The target is a carrier domain-containing protein from Streptomyces, possibly a single domain of it.

Target sequence: MSTRHLAGDGSSNLEEIVLGVVAEVVRTDSVTPGDSFYDLGGTSLQAVRICTRLGPRLGTDISPDTLFESGDLAEFIQAIAAAWA

Starting nanobody, numbered sequentially along the chain: QVQLVESGGGLVQPGGSLRLSCAASGIIGRVIAVGWYRQAPGKQRELVARSFSEDLTVYADSVKGRFTISRDNDKSTVYLQMNSLKPEDTAVYYCNIREEDPETGLVRESWGQGTQVTVSS

The predicted pose of the binder on its target:
Amino acid sequence: MSTRHLAGDGSSNLEEIVLGVVAEVVRTDSVTPGDSFYDLGGTSLQAVRICTRLGPRLGTDISPDTLFESGDLAEFIQAIAAAWA
Amino acid sequence: QVQLVESGGGLVQPGGSLRLSCAASGIIGRVIAVGWYRQAPGKQRELVARSFSEDLTVYADSVKGRFTISRDNDKSTVYLQMNSLKPEDTAVYYCNIREEDPETGLVRESWGQGTQVTVSS
């Protein structure tokens, strides 16, 4: 069993989790922080599904409005980080 | 099981400095966030600093420019450098880690027992 460090490397584990859930819900393999949810073809229902899956993984409630209001996924990740209680 | 042990608290005059340490052991999942919280008597616990990566750190407005969160990965230790301390900084300071549980994928949150910081003239 490998020993894990306190913090991730250059890419945060928060970012990896968020991008992974987005990719899973919109059914694509190539999601980056610079992508726009709407440019990926994301729907309102998918936004709700993303936030519903993220809450238990991160320990914080995330409103779909947070995703709608973000110009790209980097903004979404930063908004999640700022709102984290 | 995760264990977090804070140290470095104490009594200091206004304008002074302290460095808090949090030694972590037993982490088995991906660490999502590390942080410091504080709680004064009769008040709710509040965020002081939270770090997701070197490039993504959030501070409470009341401590920005005075406090710096950092870590030493080799020692599995999180630090809080506290400068220009004020009486309103008096509180018990707690280390916190949120990690992904490797079995469930759900968040697991761990807290230390706290270290007292008292700022008084």
């Amino acid at each position: 069993m490998s020993t894990r460090h306190l913090a991730g490397d250059g890419s945060s584990n928060l970012e990896e989790i968020v991008l992974g859930v987005v990719a899973e819900v919109v059914r694509t393999d190539s999601v980056t922080p610079g992508d726009s949810f709407y440019d990926l073809g994301g729907t309102s229902l998918q936004a709700v599904r993303i936030c519903t899956r993220l809450g238990p993984r991160l320990g914080t409630d995330i409103s779909p409005d947070t995703l709608f209001e973000s110009g790209d996924l980097a903004e979404f990740i930063q908004a999640i980080a700022a709102a984290w209680a | 099981q995760v264990q977090l042990v804070e140290s470095g608290g104490g009594l200091v005059q206004p304008g002074g400095s302290l460095r808090l340490s949090c030694a972590a052991s037993g982490i088995i999942g991906r660490v999502i966030a590390v942080g410091w919280y504080r709680q004064a008597p009769g008040k709710q616990r509040e965020l002081v600093a939270r770090s997701f990566s070197e490039d993504l750190t959030v501070y409470a407005d009341s401590v920005k420019g005075r406090f710096t969160i950092s870590r030493d990965n080799d020692k599995s230790t999180v630090y809080l450098q506290m400068n220009s301390l004020k009486p309103e900084d008096t509180a018990v300071y707690y280390c916190n880690i949120r990690e992904e549980d490797p079995e469930t994928g759900l968040v697991r949150e761990s807290w230390g027992q706290g270290t007292q910081v008292t700022v008084s003239s």

Every structure and effect reported here comes from computational prediction, not measurement.

The first candidate has serine in place of Val31 in CDR1 and tyrosine in place of Phe52 in CDR2, and is predicted to bind the target less well than the starting design. The new hydroxyls hydrogen-bond to the target backbone, Ser31 at Leu6 and Tyr52 at Ala81. However, binder Ile32, Arg50 and Arg71 lose their packing against target Leu58, Trp84 and Ala7, respectively, which may outweigh those gains. The starting sequence remains the working design.

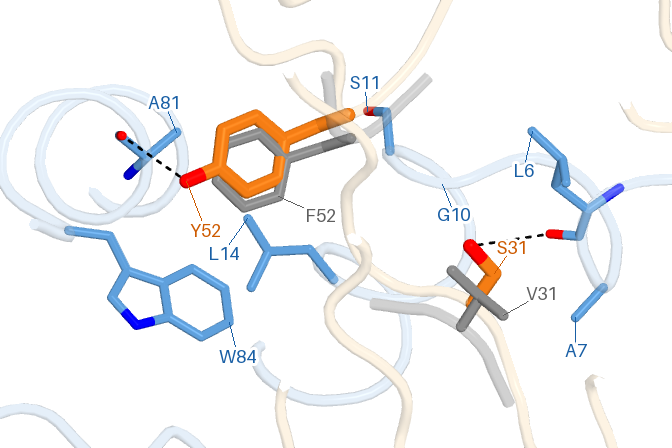
Serine in place of Val31 and tyrosine in place of Phe52 near target Leu6, Leu14, Ala81 and Trp84, with old side chains gray, new ones orange and target residues blue. In every panel, a dashed line is a polar contact in that particular model; the discussion ignores those that don't recur across predictions.

If lysine is put in place of Arg98 in CDR3, the nanobody is expected to bind about equally well. Lysine keeps the positive charge and the packing on target Trp84, but drops arginine's hydrogen bonds to the backbone of target Leu58 and Gly59. A new backbone bond between binder Val107 and target Arg57 may compensate. Arginine is retained.

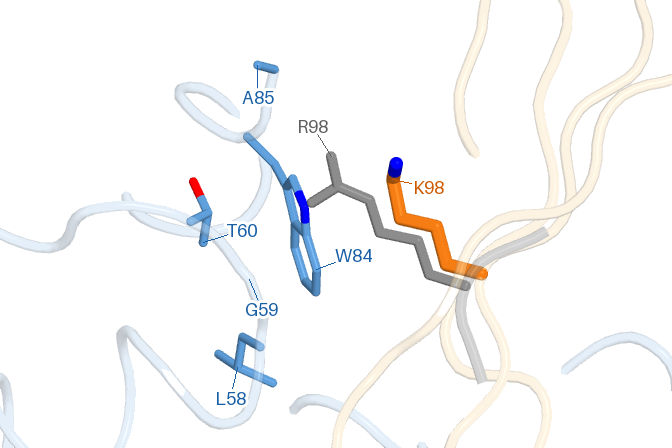
Lysine in place of Arg98, beside target Leu58, Gly59 and Trp84.

Applied together, tyrosine in place of Phe52 and leucine in place of Val107 in CDR3 are predicted to be highly detrimental to binding. In the working design, Phe52 rests on target Leu14, Ala81 and Trp84, while Val107 lies along target Pro56 to Gly59. Both sites gain bulk, but the candidate has no reliable pose to show which is responsible. Neither substitution is kept.

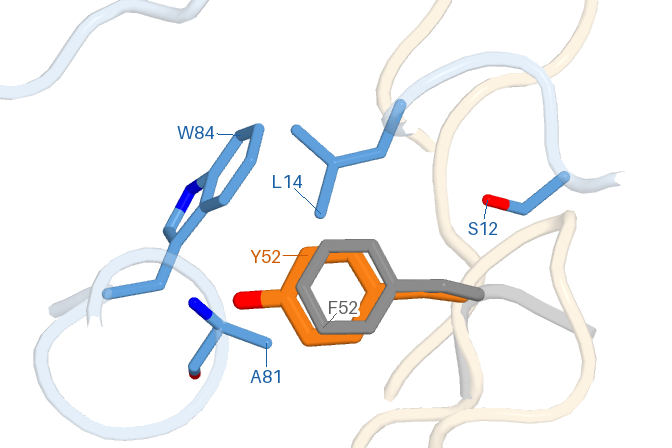
Tyrosine in place of Phe52, superposed on the earlier pose near target Leu14, Ala81 and Trp84.

With asparagine in place of Val58 in CDR2, the target should be bound about as well as before, according to the prediction. Valine packs against target Ala81, whereas asparagine only grazes it, suggesting that this contact contributes little. The working design is unchanged.

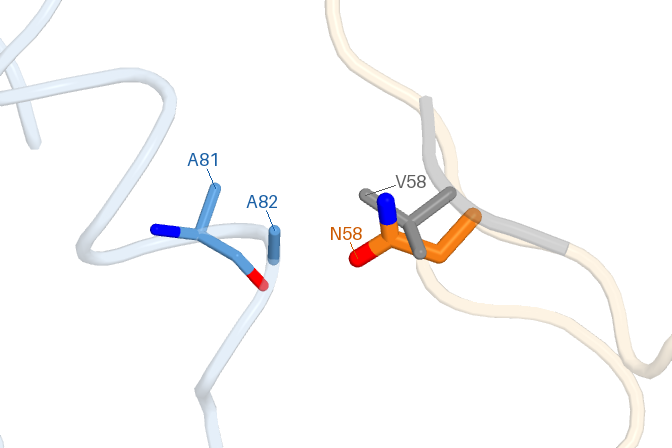
Asparagine in place of Val58, near target Ala81 and Ala82.

If arginine is put in place of Val31 and asparagine in place of Gly105 in CDR3, the nanobody is predicted to bind better. Arg31 gives up packing on target Leu6 but preserves the backbone hydrogen bond to target Asn13. Asn105 keeps glycine's backbone bond to target Arg57 and adds packing against it. Binder Ala33 also settles onto target Trp84, while framework contacts with target His5 and Ala7 disappear. The gain cannot be assigned to either substitution alone, and the pair becomes part of the working design.

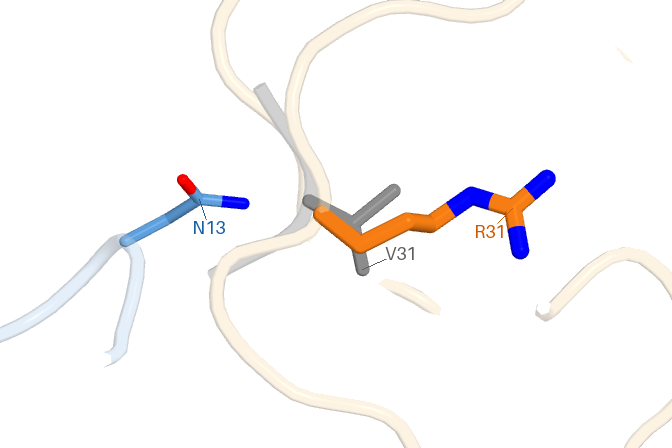
Arginine in place of Val31 near target Asn13, with the old binder superposed on the new pose.

Introducing isoleucine in place of Asp55 in CDR2 and glycine in place of Val107 is predicted to harm binding. Position 55 only brushes the target's N-terminal stretch with either residue. Gly107 bonds to the backbone of target Pro56 and Arg57, but lacks the side chain with which valine packs on target Leu58 and Gly59. Binder Ala33 also leaves target Trp84. Lost packing is a plausible cause, and the candidate is set aside.

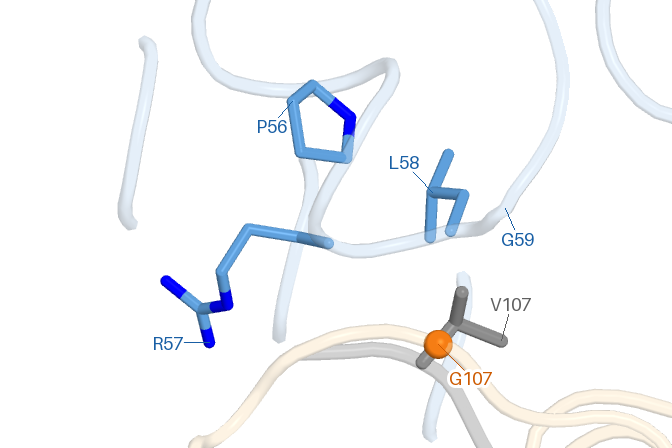
Glycine in place of Val107, alongside target Pro56 to Gly59.

With leucine in place of both Asn105 and Val107, the target is expected to be bound far less well than by the working design. Leu105 scarcely reaches target Arg57, losing asparagine's packing and backbone bond. Leu107 extends to target Trp84 but forfeits the backbone bond to target Pro56. The leucines may disturb the fit of CDR3 against the end of this helix, and neither is adopted.

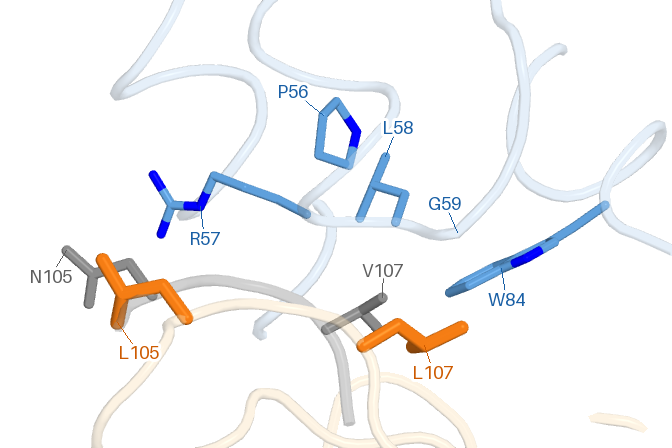
Leucine in place of Asn105 and Val107, near target Pro56 to Gly59 and Trp84.

If glutamine is put in place of Arg30 in CDR1 and glycine in place of Thr57 in CDR2, predicted binding is much worse. Arg30 packs on target Asn13 and forms a salt bridge with target Glu16, whereas neutral glutamine makes only a backbone bond to Asn13. The missing salt bridge is a likely cost, although glycine could also loosen CDR2 from a position with no stable target contact. Both substitutions are dropped.

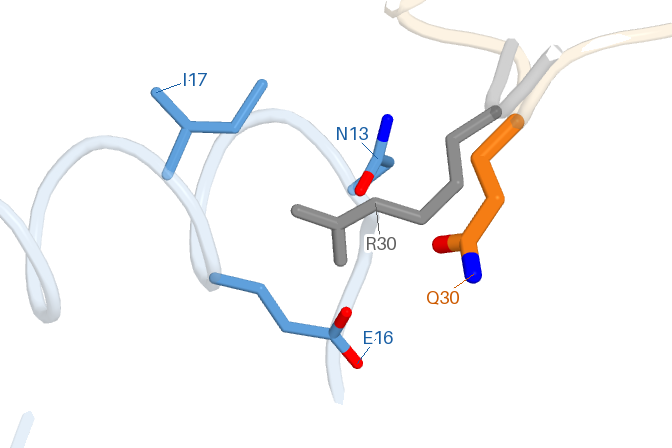
Glutamine in place of Arg30, near target Asn13, Glu16 and Ile17.

Serine in place of Arg31, combined with glutamine in place of Leu56 in CDR2, is predicted to be detrimental to binding. Ser31 again packs on and bonds to target Leu6, and Gln56 adds a hydrogen bond to target Ser12 while staying against Ala81. Yet the pose shifts, and binder Ala33 loses target Trp84. As in the first candidate, added hydrogen bonds do not appear to repay lost packing. The working design stands.

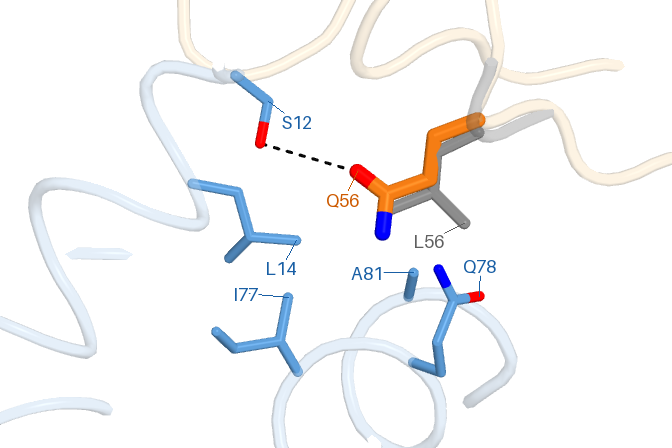
Glutamine in place of Leu56 near target Ser12, Leu14 and Ala81, with the old binder superposed on the new pose.

With valine in place of Ile32 in CDR1 and alanine in place of Thr57, the prediction is for much weaker binding. Isoleucine spans a hydrophobic patch formed by target Leu14, Ile17, Leu58 and Trp84, and the shorter valine misses Ile17 and Leu58. Underfilling this patch is a plausible explanation, though an indirect effect of Ala57, which makes no lasting target contact, is not excluded. The candidate is not carried forward.

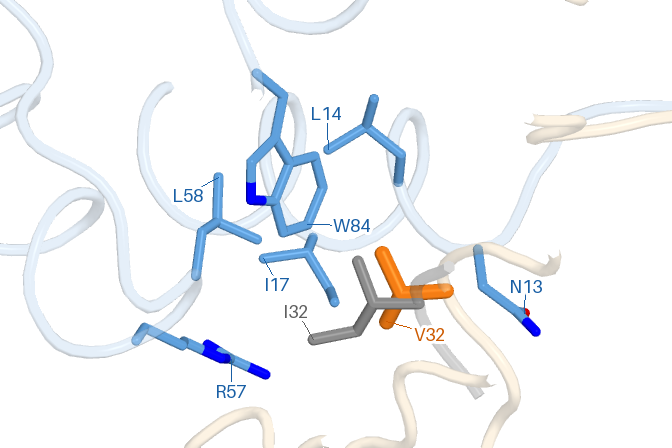
Valine in place of Ile32, among target Leu14, Ile17, Leu58 and Trp84.

If serine is put in place of Ala33 in CDR1 and lysine in place of Arg98, the nanobody is expected to bind far worse. Ser33 loses alanine's contact with target Trp84. Lys98 stays on that ring but lacks arginine's bonds to the target backbone, which now include Ala85. Because lysine alone was tolerated earlier, the polar serine is suspect, although the surrounding design has since changed. Neither is kept.

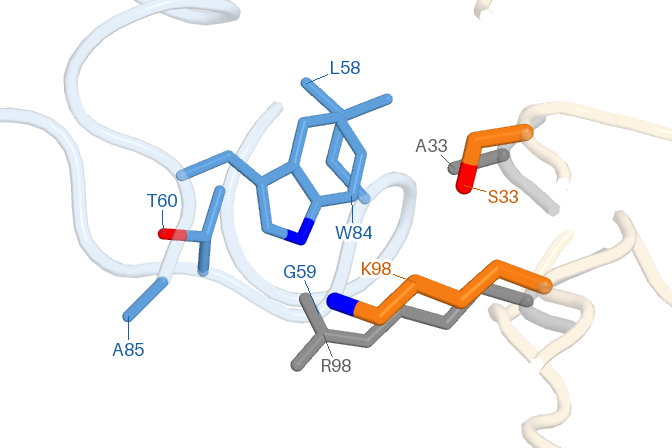
Serine in place of Ala33 and lysine in place of Arg98, near target Leu58, Gly59, Trp84 and Ala85.

On its own, valine in place of Ala33 is predicted to be severely detrimental to binding. No dependable pose emerges, so the new contacts are unknown. The space against target Trp84 may accommodate alanine's methyl group but not a branched side chain, and alanine stays.

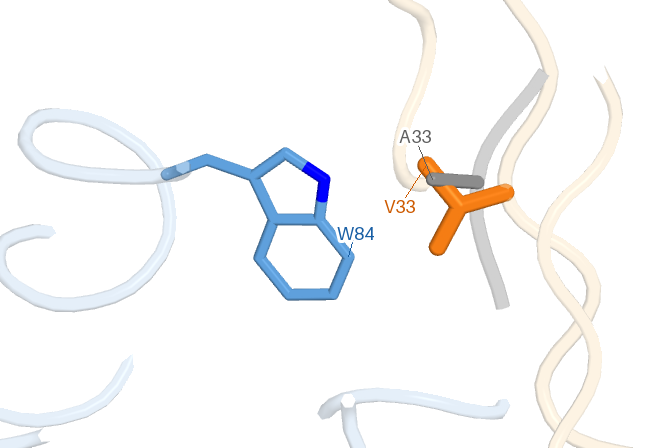
Valine in place of Ala33, superposed on the earlier pose beside target Trp84.

With methionine in place of Leu56, the target is predicted to be bound better than by the working design. Both residues pack on target Ala81, so the contacts do not explain the gain. The flexible, unbranched methionine may simply fit this helix surface more comfortably. It enters the working design.

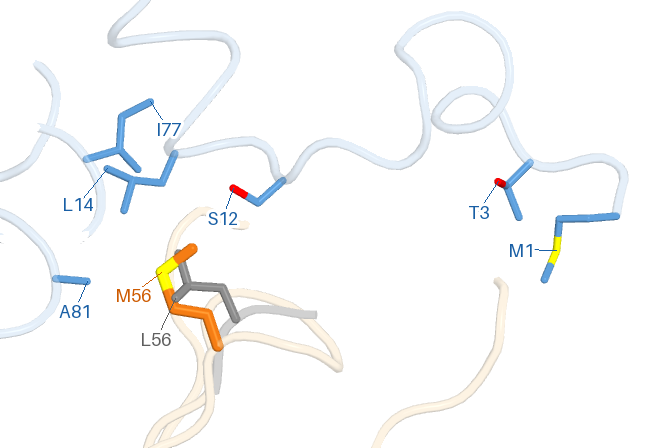
Methionine in place of Leu56, near target Leu14, Ile77 and Ala81.

If isoleucine is put in place of Arg30, the nanobody is expected to bind much less well. Isoleucine still packs on target Asn13 and removes a like-charge approach to target Arg57, but it cannot pair with Glu16. Binder Asn105 also loses its hold on target Arg57. Together with the glutamine candidate, this suggests that the salt bridge outweighs the nearby repulsion. Arg30 is retained.

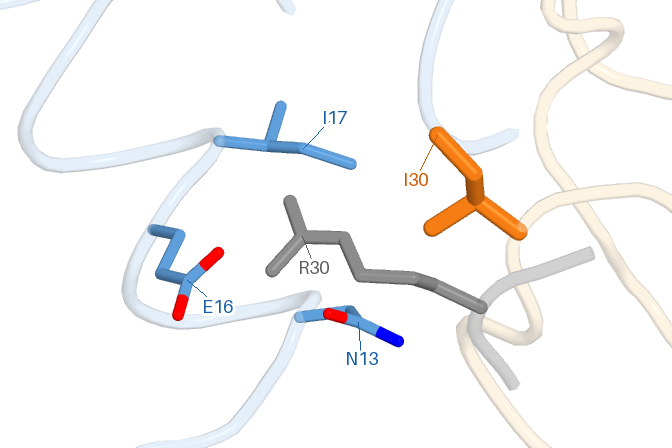
Isoleucine in place of Arg30, near target Asn13, Glu16 and Ile17.

Aspartate in place of both Arg98 and Asn105 is predicted to impair binding greatly. The candidate yields no credible pose. Asp105 might be expected to suit target Arg57, but a short, negative Asp98 would be a poor partner for the backbone carbonyls that arginine engages. Their effects cannot be separated, and both are discarded.

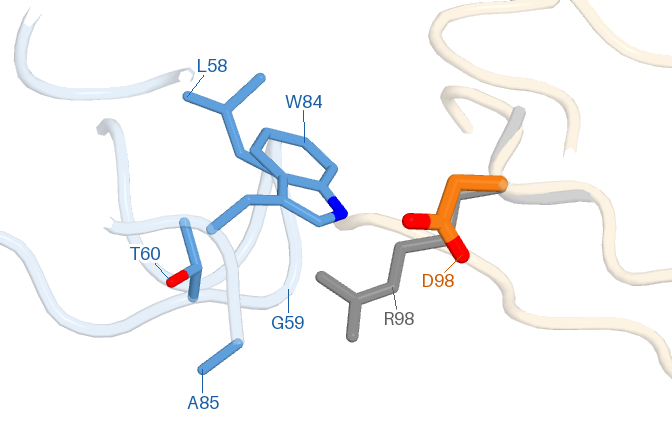
Aspartate in place of Arg98, superposed on the earlier pose near target Leu58, Gly59, Trp84 and Ala85.

With tyrosine in place of Arg98, predicted binding is far poorer than that of the working design. Again, no reliable pose is found. Since lysine can be tolerated here, the site seems to favor a long, flexible, positive side chain over a rigid ring. Arginine remains.

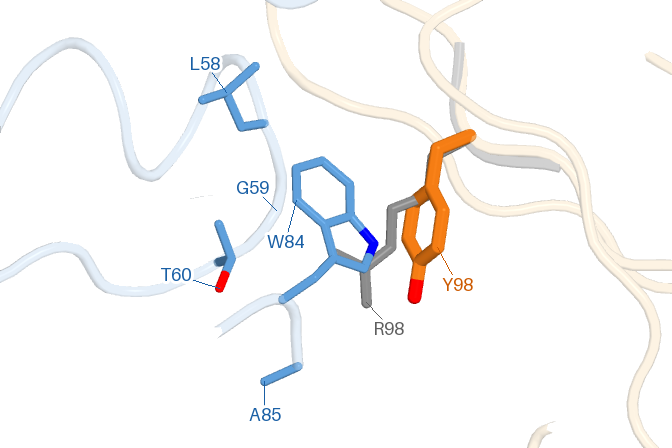
Tyrosine in place of Arg98, superposed on the earlier pose near target Leu58, Gly59, Trp84 and Ala85.

The best design overall has arginine in place of Val31, methionine in place of Leu56 and asparagine in place of Gly105. It is predicted to bind far better than the starting nanobody, with a confidently modelled interface.

Final sequence: QVQLVESGGGLVQPGGSLRLSCAASGIIGRRIAVGWYRQAPGKQRELVARSFSEDMTVYADSVKGRFTISRDNDKSTVYLQMNSLKPEDTAVYYCNIREEDPETNLVRESWGQGTQVTVSS

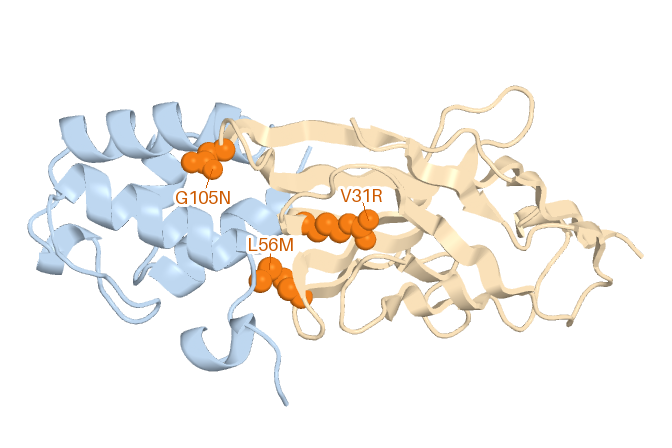
The final complex, with the target pale blue, the binder pale orange and side chains that differ from the start shown as orange spheres.

The predictions favor a binder that closely covers the hydrophobic surface around target Trp84. Binder Ile32 reaches across target Leu14, Ile17 and Leu58, Ala33 offers a small nonpolar contact to Trp84, and Phe52 and Met56 cover target Ala81. Around this core, they favor positive side chains at binder positions 30 and 98, with Arg30 pairing with target Glu16 and Arg98 lying on Trp84 near backbone carbonyls. In CDR3, Glu100, Asn105 and medium-sized Val107 hold the target's Pro56 to Gly59 segment through a salt bridge, backbone bonds and packing. Arg31 is favored as tested alongside Asn105, while binder position 58 appears tolerant. The clearest changes to avoid are isoleucine at binder position 30, valine at 33 and tyrosine at 98. Paired substitutions also argue against shortening Ile32, resizing Val107, or trading nonpolar packing for extra hydrogen bonds.